Mutations in a nanobody modelled against a DUF2283 domain

A tyrosine, with acidic residues on one side and aliphatic ones on the other, marks the largely β-stranded site considered here on a bacterial DUF2283 domain-containing protein. The binder is a nanobody of 122 residues. Nothing is measured in the laboratory: structures and outcomes alike are computed.

Target sequence: MAEMTLPRALIAPLLAVPARHFWIDYDEQADVLYISFRKPQQANDSVMEEEDFIYHYHDSEVVGITVLNASTKS

Starting nanobody: QVQLQESGGGLVQAGGSLRLSCAASGRTSSIFGMGWFRQAPGKEREFVAAVSWSDGSTYNADSVKGRFTISRDNAKNTVSLQMNSLKPEDTAVYYCAAGAPAPRNEEYVDYWGQGTQVTVSS

In silico complex, binder last:
Amino acid sequence: MAEMTLPRALIAPLLAVPARHFWIDYDEQADVLYISFRKPQQANDSVMEEEDFIYHYHDSEVVGITVLNASTKS
Amino acid sequence: QVQLQESGGGLVQAGGSLRLSCAASGRTSSIFGMGWFRQAPGKEREFVAAVSWSDGSTYNADSVKGRFTISRDNAKNTVSLQMNSLKPEDTAVYYCAAGAPAPRNEEYVDYWGQGTQVTVSS
Repeated sequence: MAEMTLPRALIAPLLAVPARHFWIDYDEQADVLYISFRKPQQANDSVMEEEDFIYHYHDSEVVGITVLNASTKS
Repeated sequence: QVQLQESGGGLVQAGGSLRLSCAASGRTSSIFGMGWFRQAPGKEREFVAAVSWSDGSTYNADSVKGRFTISRDNAKNTVSLQMNSLKPEDTAVYYCAAGAPAPRNEEYVDYWGQGTQVTVSS
């Protein structure tokens, strides 16, 4: 069993996101990163706001972000 | 605000073929992929196949690889599922799904069709 660790440099960026919960699924075959800020998302509108970034909304609230070609983002 | 309409279900003998189609209408700009799930009575709904709008890549569940092919109509928000070498185990209600790129997980499906019955007799 591989040991699970979290790079310390990841903590500050995570805290800068105005969300209390993160559910993260990575589909390696598709290279798509799914980030949910609530579960279930129950999105009622989804918009590609910039290349490869799809924002999922319920009304005015962002409930998730889907990142295409995730391994290439820096 | 997206409506999905399936067609093509029916009864077929084992070893036979069927082709399902699903057309999306309404606010289709909210769709980034489409696919198919299926549910046999008393079982959980399971992923079958999906296609992503972003690069046209397709994905199949292991149980249907080599037998089922999903394709997208270039000019439309329509997908088809060609099902070959059908087995009794493929008997289920097949649901069209739309939402996330390659919606392989039900959580990322925003819109569902009403389902179409596929029955494979031995």

Numbering is sequential along each chain and follows no antibody scheme. At the outset, the binder's F32 in CDR1 lies against the target's S46, V47, M48 and I54, and its Y59 in CDR2 against Q29 and A30. From CDR3, A100, P101 and Y108 meet the target's tyrosine, Y34, while R104 and E107 form salt bridges with its D27 and K39. Mutations are all in the binder, and each mutant is compared with the reference, the best design so far.

1. The mutant with Y to T at position 108 is set against the reference, and its predicted binding is inferior. Y108 hydrogen-bonds to the target's D25 and rests against its Y34, whereas the mutant cannot be placed reliably. Threonine keeps a hydroxyl but probably lacks the reach to use it.

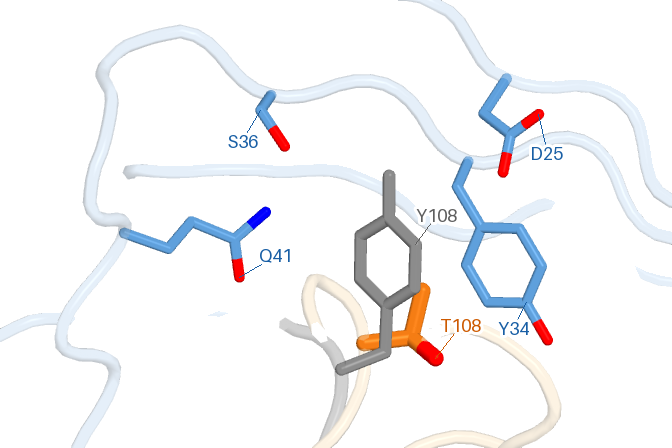
Y to T at position 108 beside the target's D25, Y34 and S36, with the old side chain gray, the new one orange and target residues blue. These views use one predicted model apiece and draw its polar contacts as dashes; the text goes by what most predictions agree on, which may be fewer bonds.

2. The predicted effect of Y to W at position 108 is neutral. Tryptophan preserves both contacts and adds the target's S36, while the binder's E107 no longer sits close to the like-charged D25. An indole, also an aromatic hydrogen-bond donor, apparently does the same job. The reference keeps Y108.

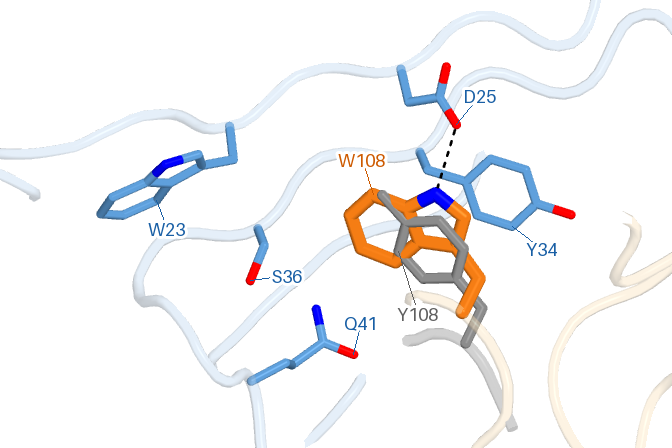
Y to W at position 108, with the target's W23, D25, Y34 and S36.

3. Y to I at position 108 impairs modelled binding. No dependable complex emerges. Isoleucine offers neither a flat ring for the target's Y34 nor a donor for D25, which suggests that hydrophobicity alone is insufficient.

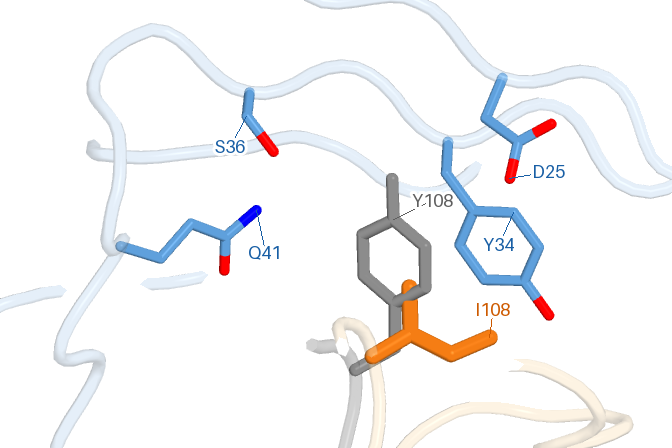
Y to I at position 108, with the target's D25, Y34 and S36.

4. With P to A at position 101 and D to Q at position 110, predicted binding goes up. P101 contacts the target's I54, T66 and L68 and makes a backbone hydrogen bond to Y34; A101 instead meets the target's V32. The binder's A100 shifts from Y34 to I54 and T66. Q110 hydrogen-bonds to the target's S46, which aspartate only grazes. Either loop rearrangement or the longer, neutral amide could be responsible, and both mutations enter the reference.

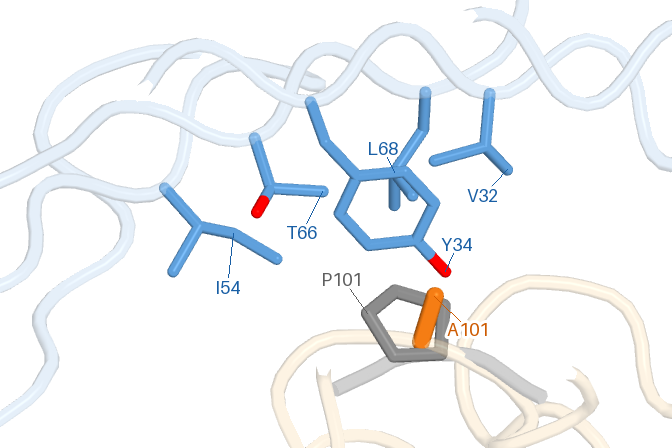
P to A at position 101, with the target's V32, Y34, I54, T66 and L68.

5. Set against this new reference, A to P at position 100 is superior in computed binding. Proline retains the target's I54 and T66 and adds H56, although the binder's R27 loses contact with the target's D45. The compact ring plausibly fills this surface while stiffening CDR3. P100 is carried forward.

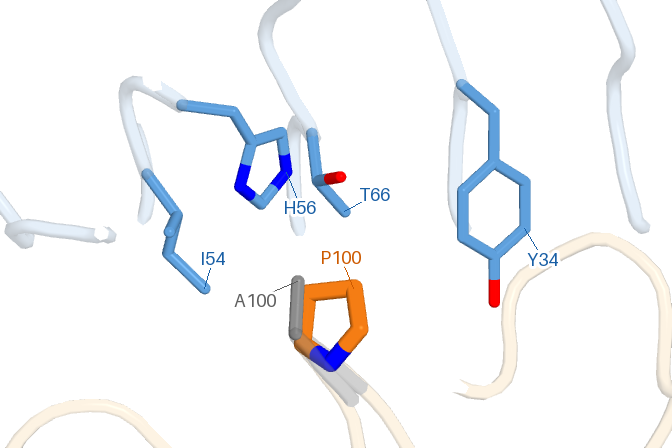
A to P at position 100, with the target's Y34, I54, H56 and T66.

6. The effect of P to F at position 100 is predicted to be detrimental. Phenylalanine keeps the target's H56 and T66 and reaches Y34 and Q41, but leaves I54. The binder's Q110 also loses a hydrogen bond to H56, suggesting that the bulky ring displaces the loop.

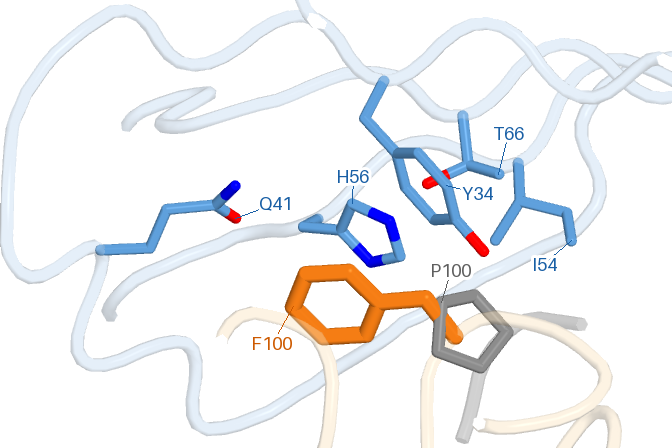
P to F at position 100, with the target's Y34, Q41, I54, H56 and T66.

7. Y to H at position 108 leaves modelled binding about where it is. Histidine, another aromatic donor, holds the target's D25 and Y34 and touches D27. The binder's S30 gains a hydrogen bond to the backbone of the target's S46, while E107 loses both its salt bridge to K39 and its proximity to D25. These changes may offset one another, and Y108 stays.

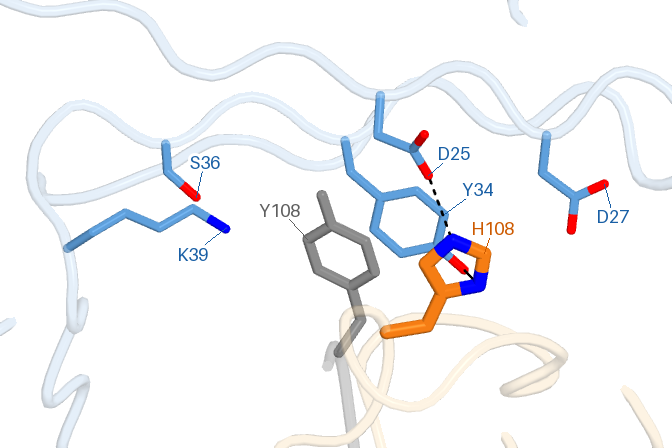
Y to H at position 108, with the target's D25, D27, Y34 and K39.

8. With P to I at position 100, predicted binding falls sharply. Isoleucine keeps the target's H56 and gains Y34, but gives up I54 and T66. Like phenylalanine, it may be too bulky here, and it lacks proline's backbone constraint.

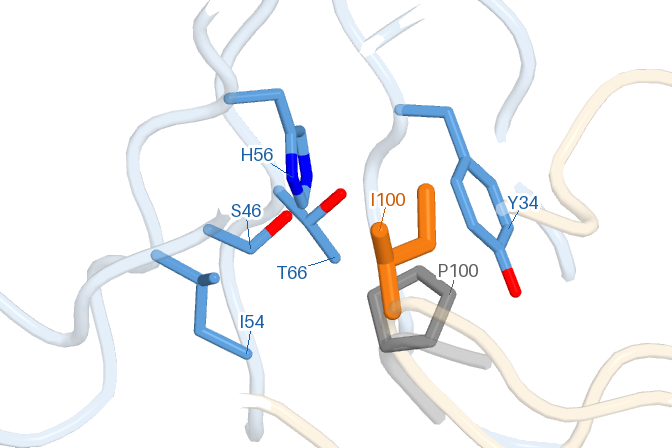
P to I at position 100, with the target's Y34, I54, H56 and T66.

9. The mutant combining F to L at position 32 with E to S at position 107 is far inferior to the reference in predicted binding. It finds no reliable placement. The mutations remove a ring lying against the target's M48 and I54 and a salt bridge to its K39, and this mutant alone cannot apportion the loss.

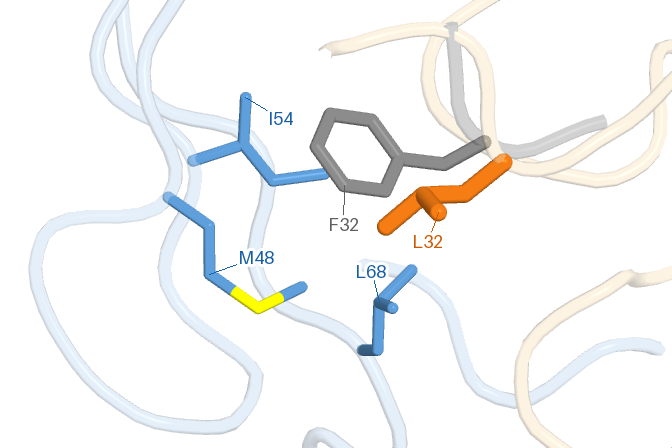
F to L at position 32, with the target's M48, I54 and L68.

10. The computed effect of F to N at position 32 is detrimental to binding. Asparagine abandons the target's M48 and I54 and touches L68 instead. A small polar amide is probably a poor cover for this hydrophobic patch.

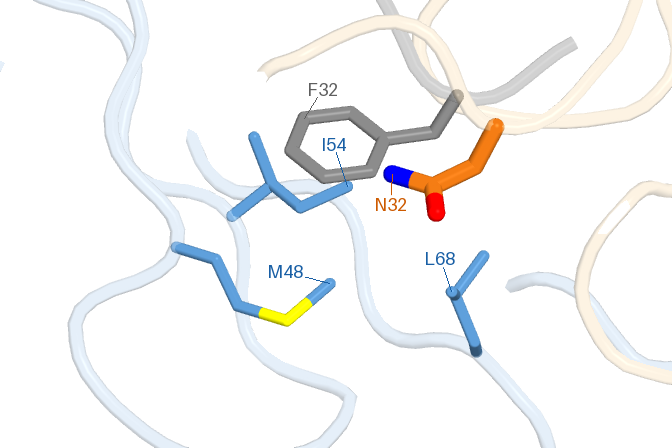
F to N at position 32, with the target's M48, I54 and L68.

11. On its own, F to L at position 32 impairs predicted binding. Leucine holds the target's M48 but not I54, despite a new hydrogen bond from the binder's S30 to the backbone of S46. The patch seems to need a broader side chain. The loss is smaller than in mutant 9, implying that serine at 107 contributes there.

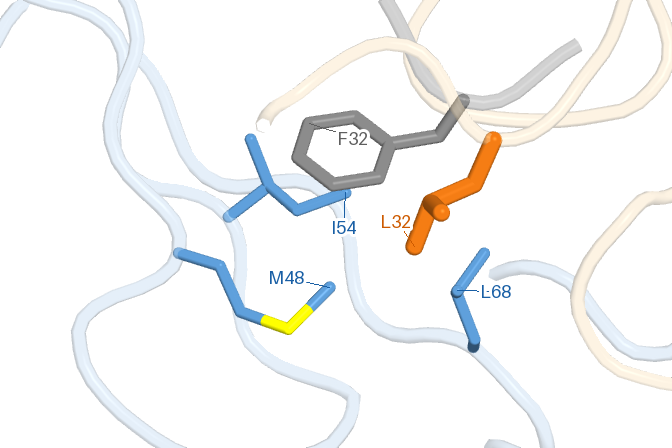
F to L at position 32, with the target's M48, I54 and L68.

12. With Y to R at position 59 and Y to K at position 108, modelled binding drops steeply. Y59 leans on the target's A30, and Y108 on D25 and Y34; without them, no trustworthy complex forms. Lysine might pair with D25 in principle, yet it has no ring for Y34. Neither mutation is tested separately, so their shares remain unknown.

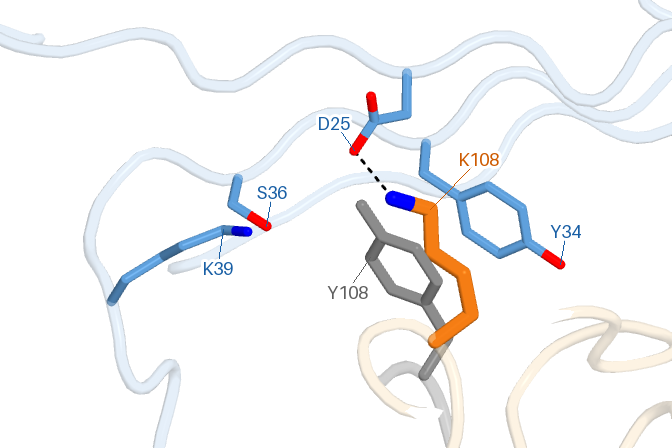
Y to K at position 108, with the target's D25, Y34, S36 and K39.

13. Compared with the reference, E to Q at position 107 gives inferior predicted binding. Glutamine ends the like-charge encounter with the target's D25, but only brushes K39, where glutamate forms a salt bridge. Since the side chains are similar in size, the attraction apparently outweighs the repulsion.

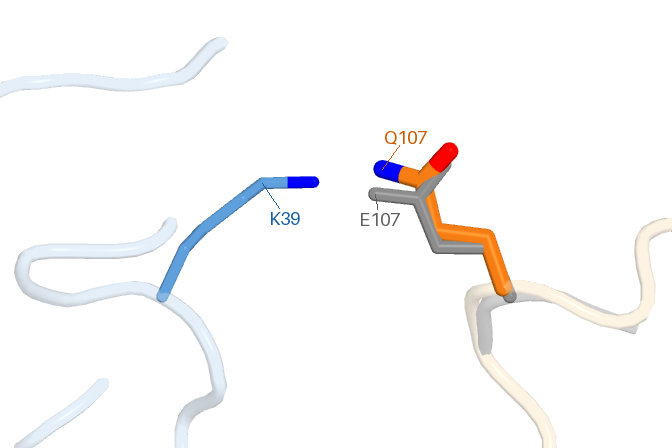
E to Q at position 107, with the target's K39.

14. The effect of F to W at position 32 on predicted binding is favorable. Tryptophan keeps the target's M48 and I54 and extends over S46 and V47, while the binder's S30 loses contact with S46. Better coverage by the wider ring would fit the losses with leucine and asparagine. W32 joins the reference.

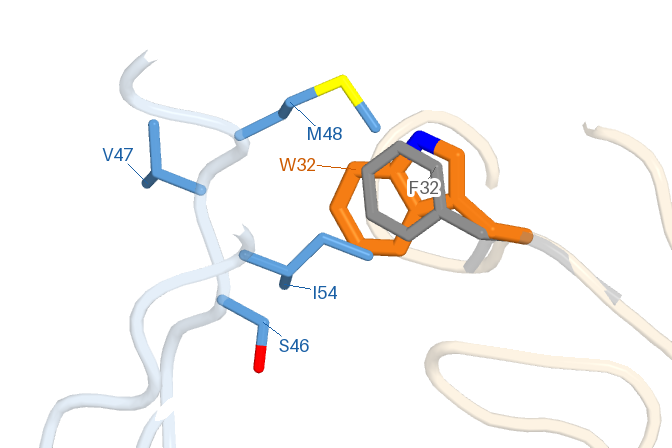
F to W at position 32, with the target's S46, V47, M48 and I54.

15. Y to D at position 108 severely impairs modelled binding. The mutant has no credible placement. Aspartate removes the ring from the target's Y34 and brings negative charge toward D25, probably replacing a hydrogen bond with repulsion.

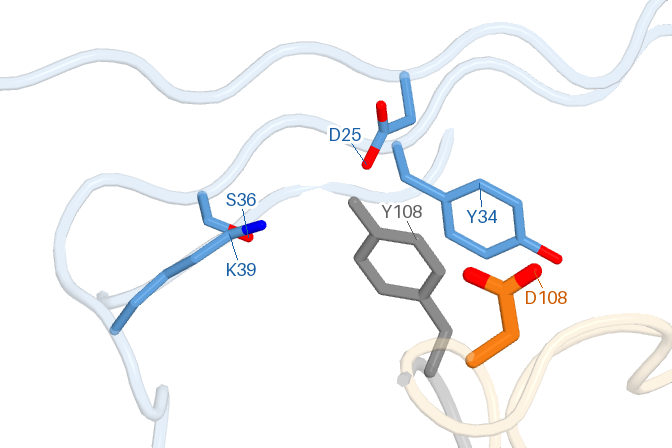
Y to D at position 108, laid onto the earlier design's pose, with the target's D25, Y34, S36 and K39.

16. With E to R at position 107, predicted binding falls a long way. Again no complex is modelled with confidence. Arginine could in principle suit the target's D25, but it forfeits the salt bridge and probably repels K39, consistent with the milder loss for neutral glutamine.

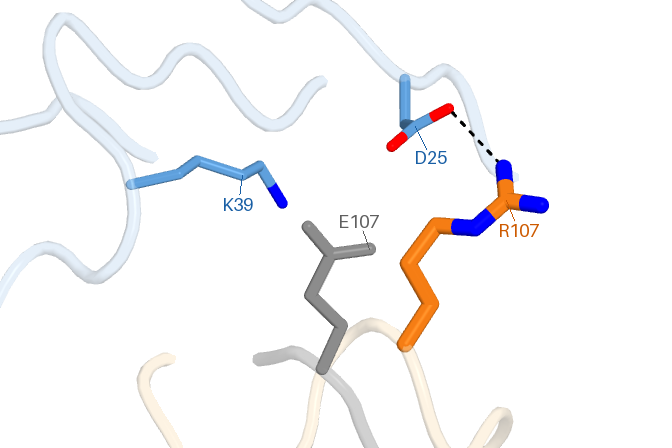
E to R at position 107, with the target's D25 and K39.

The best design overall is mutant 14, carrying W32, P100, A101 and Q110. Its predicted binding is far better than that of the starting nanobody, although the modelled interface is only moderately confident.

Final nanobody: QVQLQESGGGLVQAGGSLRLSCAASGRTSSIWGMGWFRQAPGKEREFVAAVSWSDGSTYNADSVKGRFTISRDNAKNTVSLQMNSLKPEDTAVYYCAAGPAAPRNEEYVQYWGQGTQVTVSS

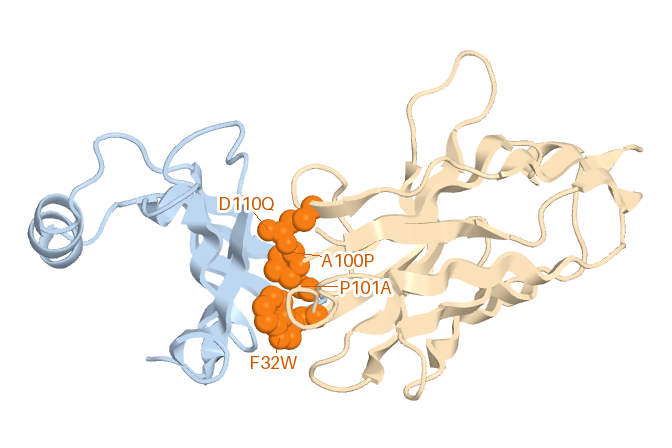
The final complex, with the target pale blue, the binder pale orange and side chains that differ from the start as orange spheres.

For this target, the predictions favor a broad aromatic at binder position 32, preferably tryptophan, spanning the target's S46, V47, M48 and I54. At 100 they favor proline against I54, H56 and T66. Position 108 calls for an aromatic hydrogen-bond donor facing D25 and Y34, with tyrosine, tryptophan and histidine about equal, and 107 for glutamate opposite K39. A101, against the target's V32, and Q110, hydrogen-bonded to its S46 and H56, are supported only as a pair. The binder's R27 and R104 form salt bridges with the target's D45 and D27, but neither is varied. The predictions argue against smaller side chains at 32, phenylalanine or isoleucine at 100, non-aromatic residues at 108, and neutralizing or reversing the charge at 107.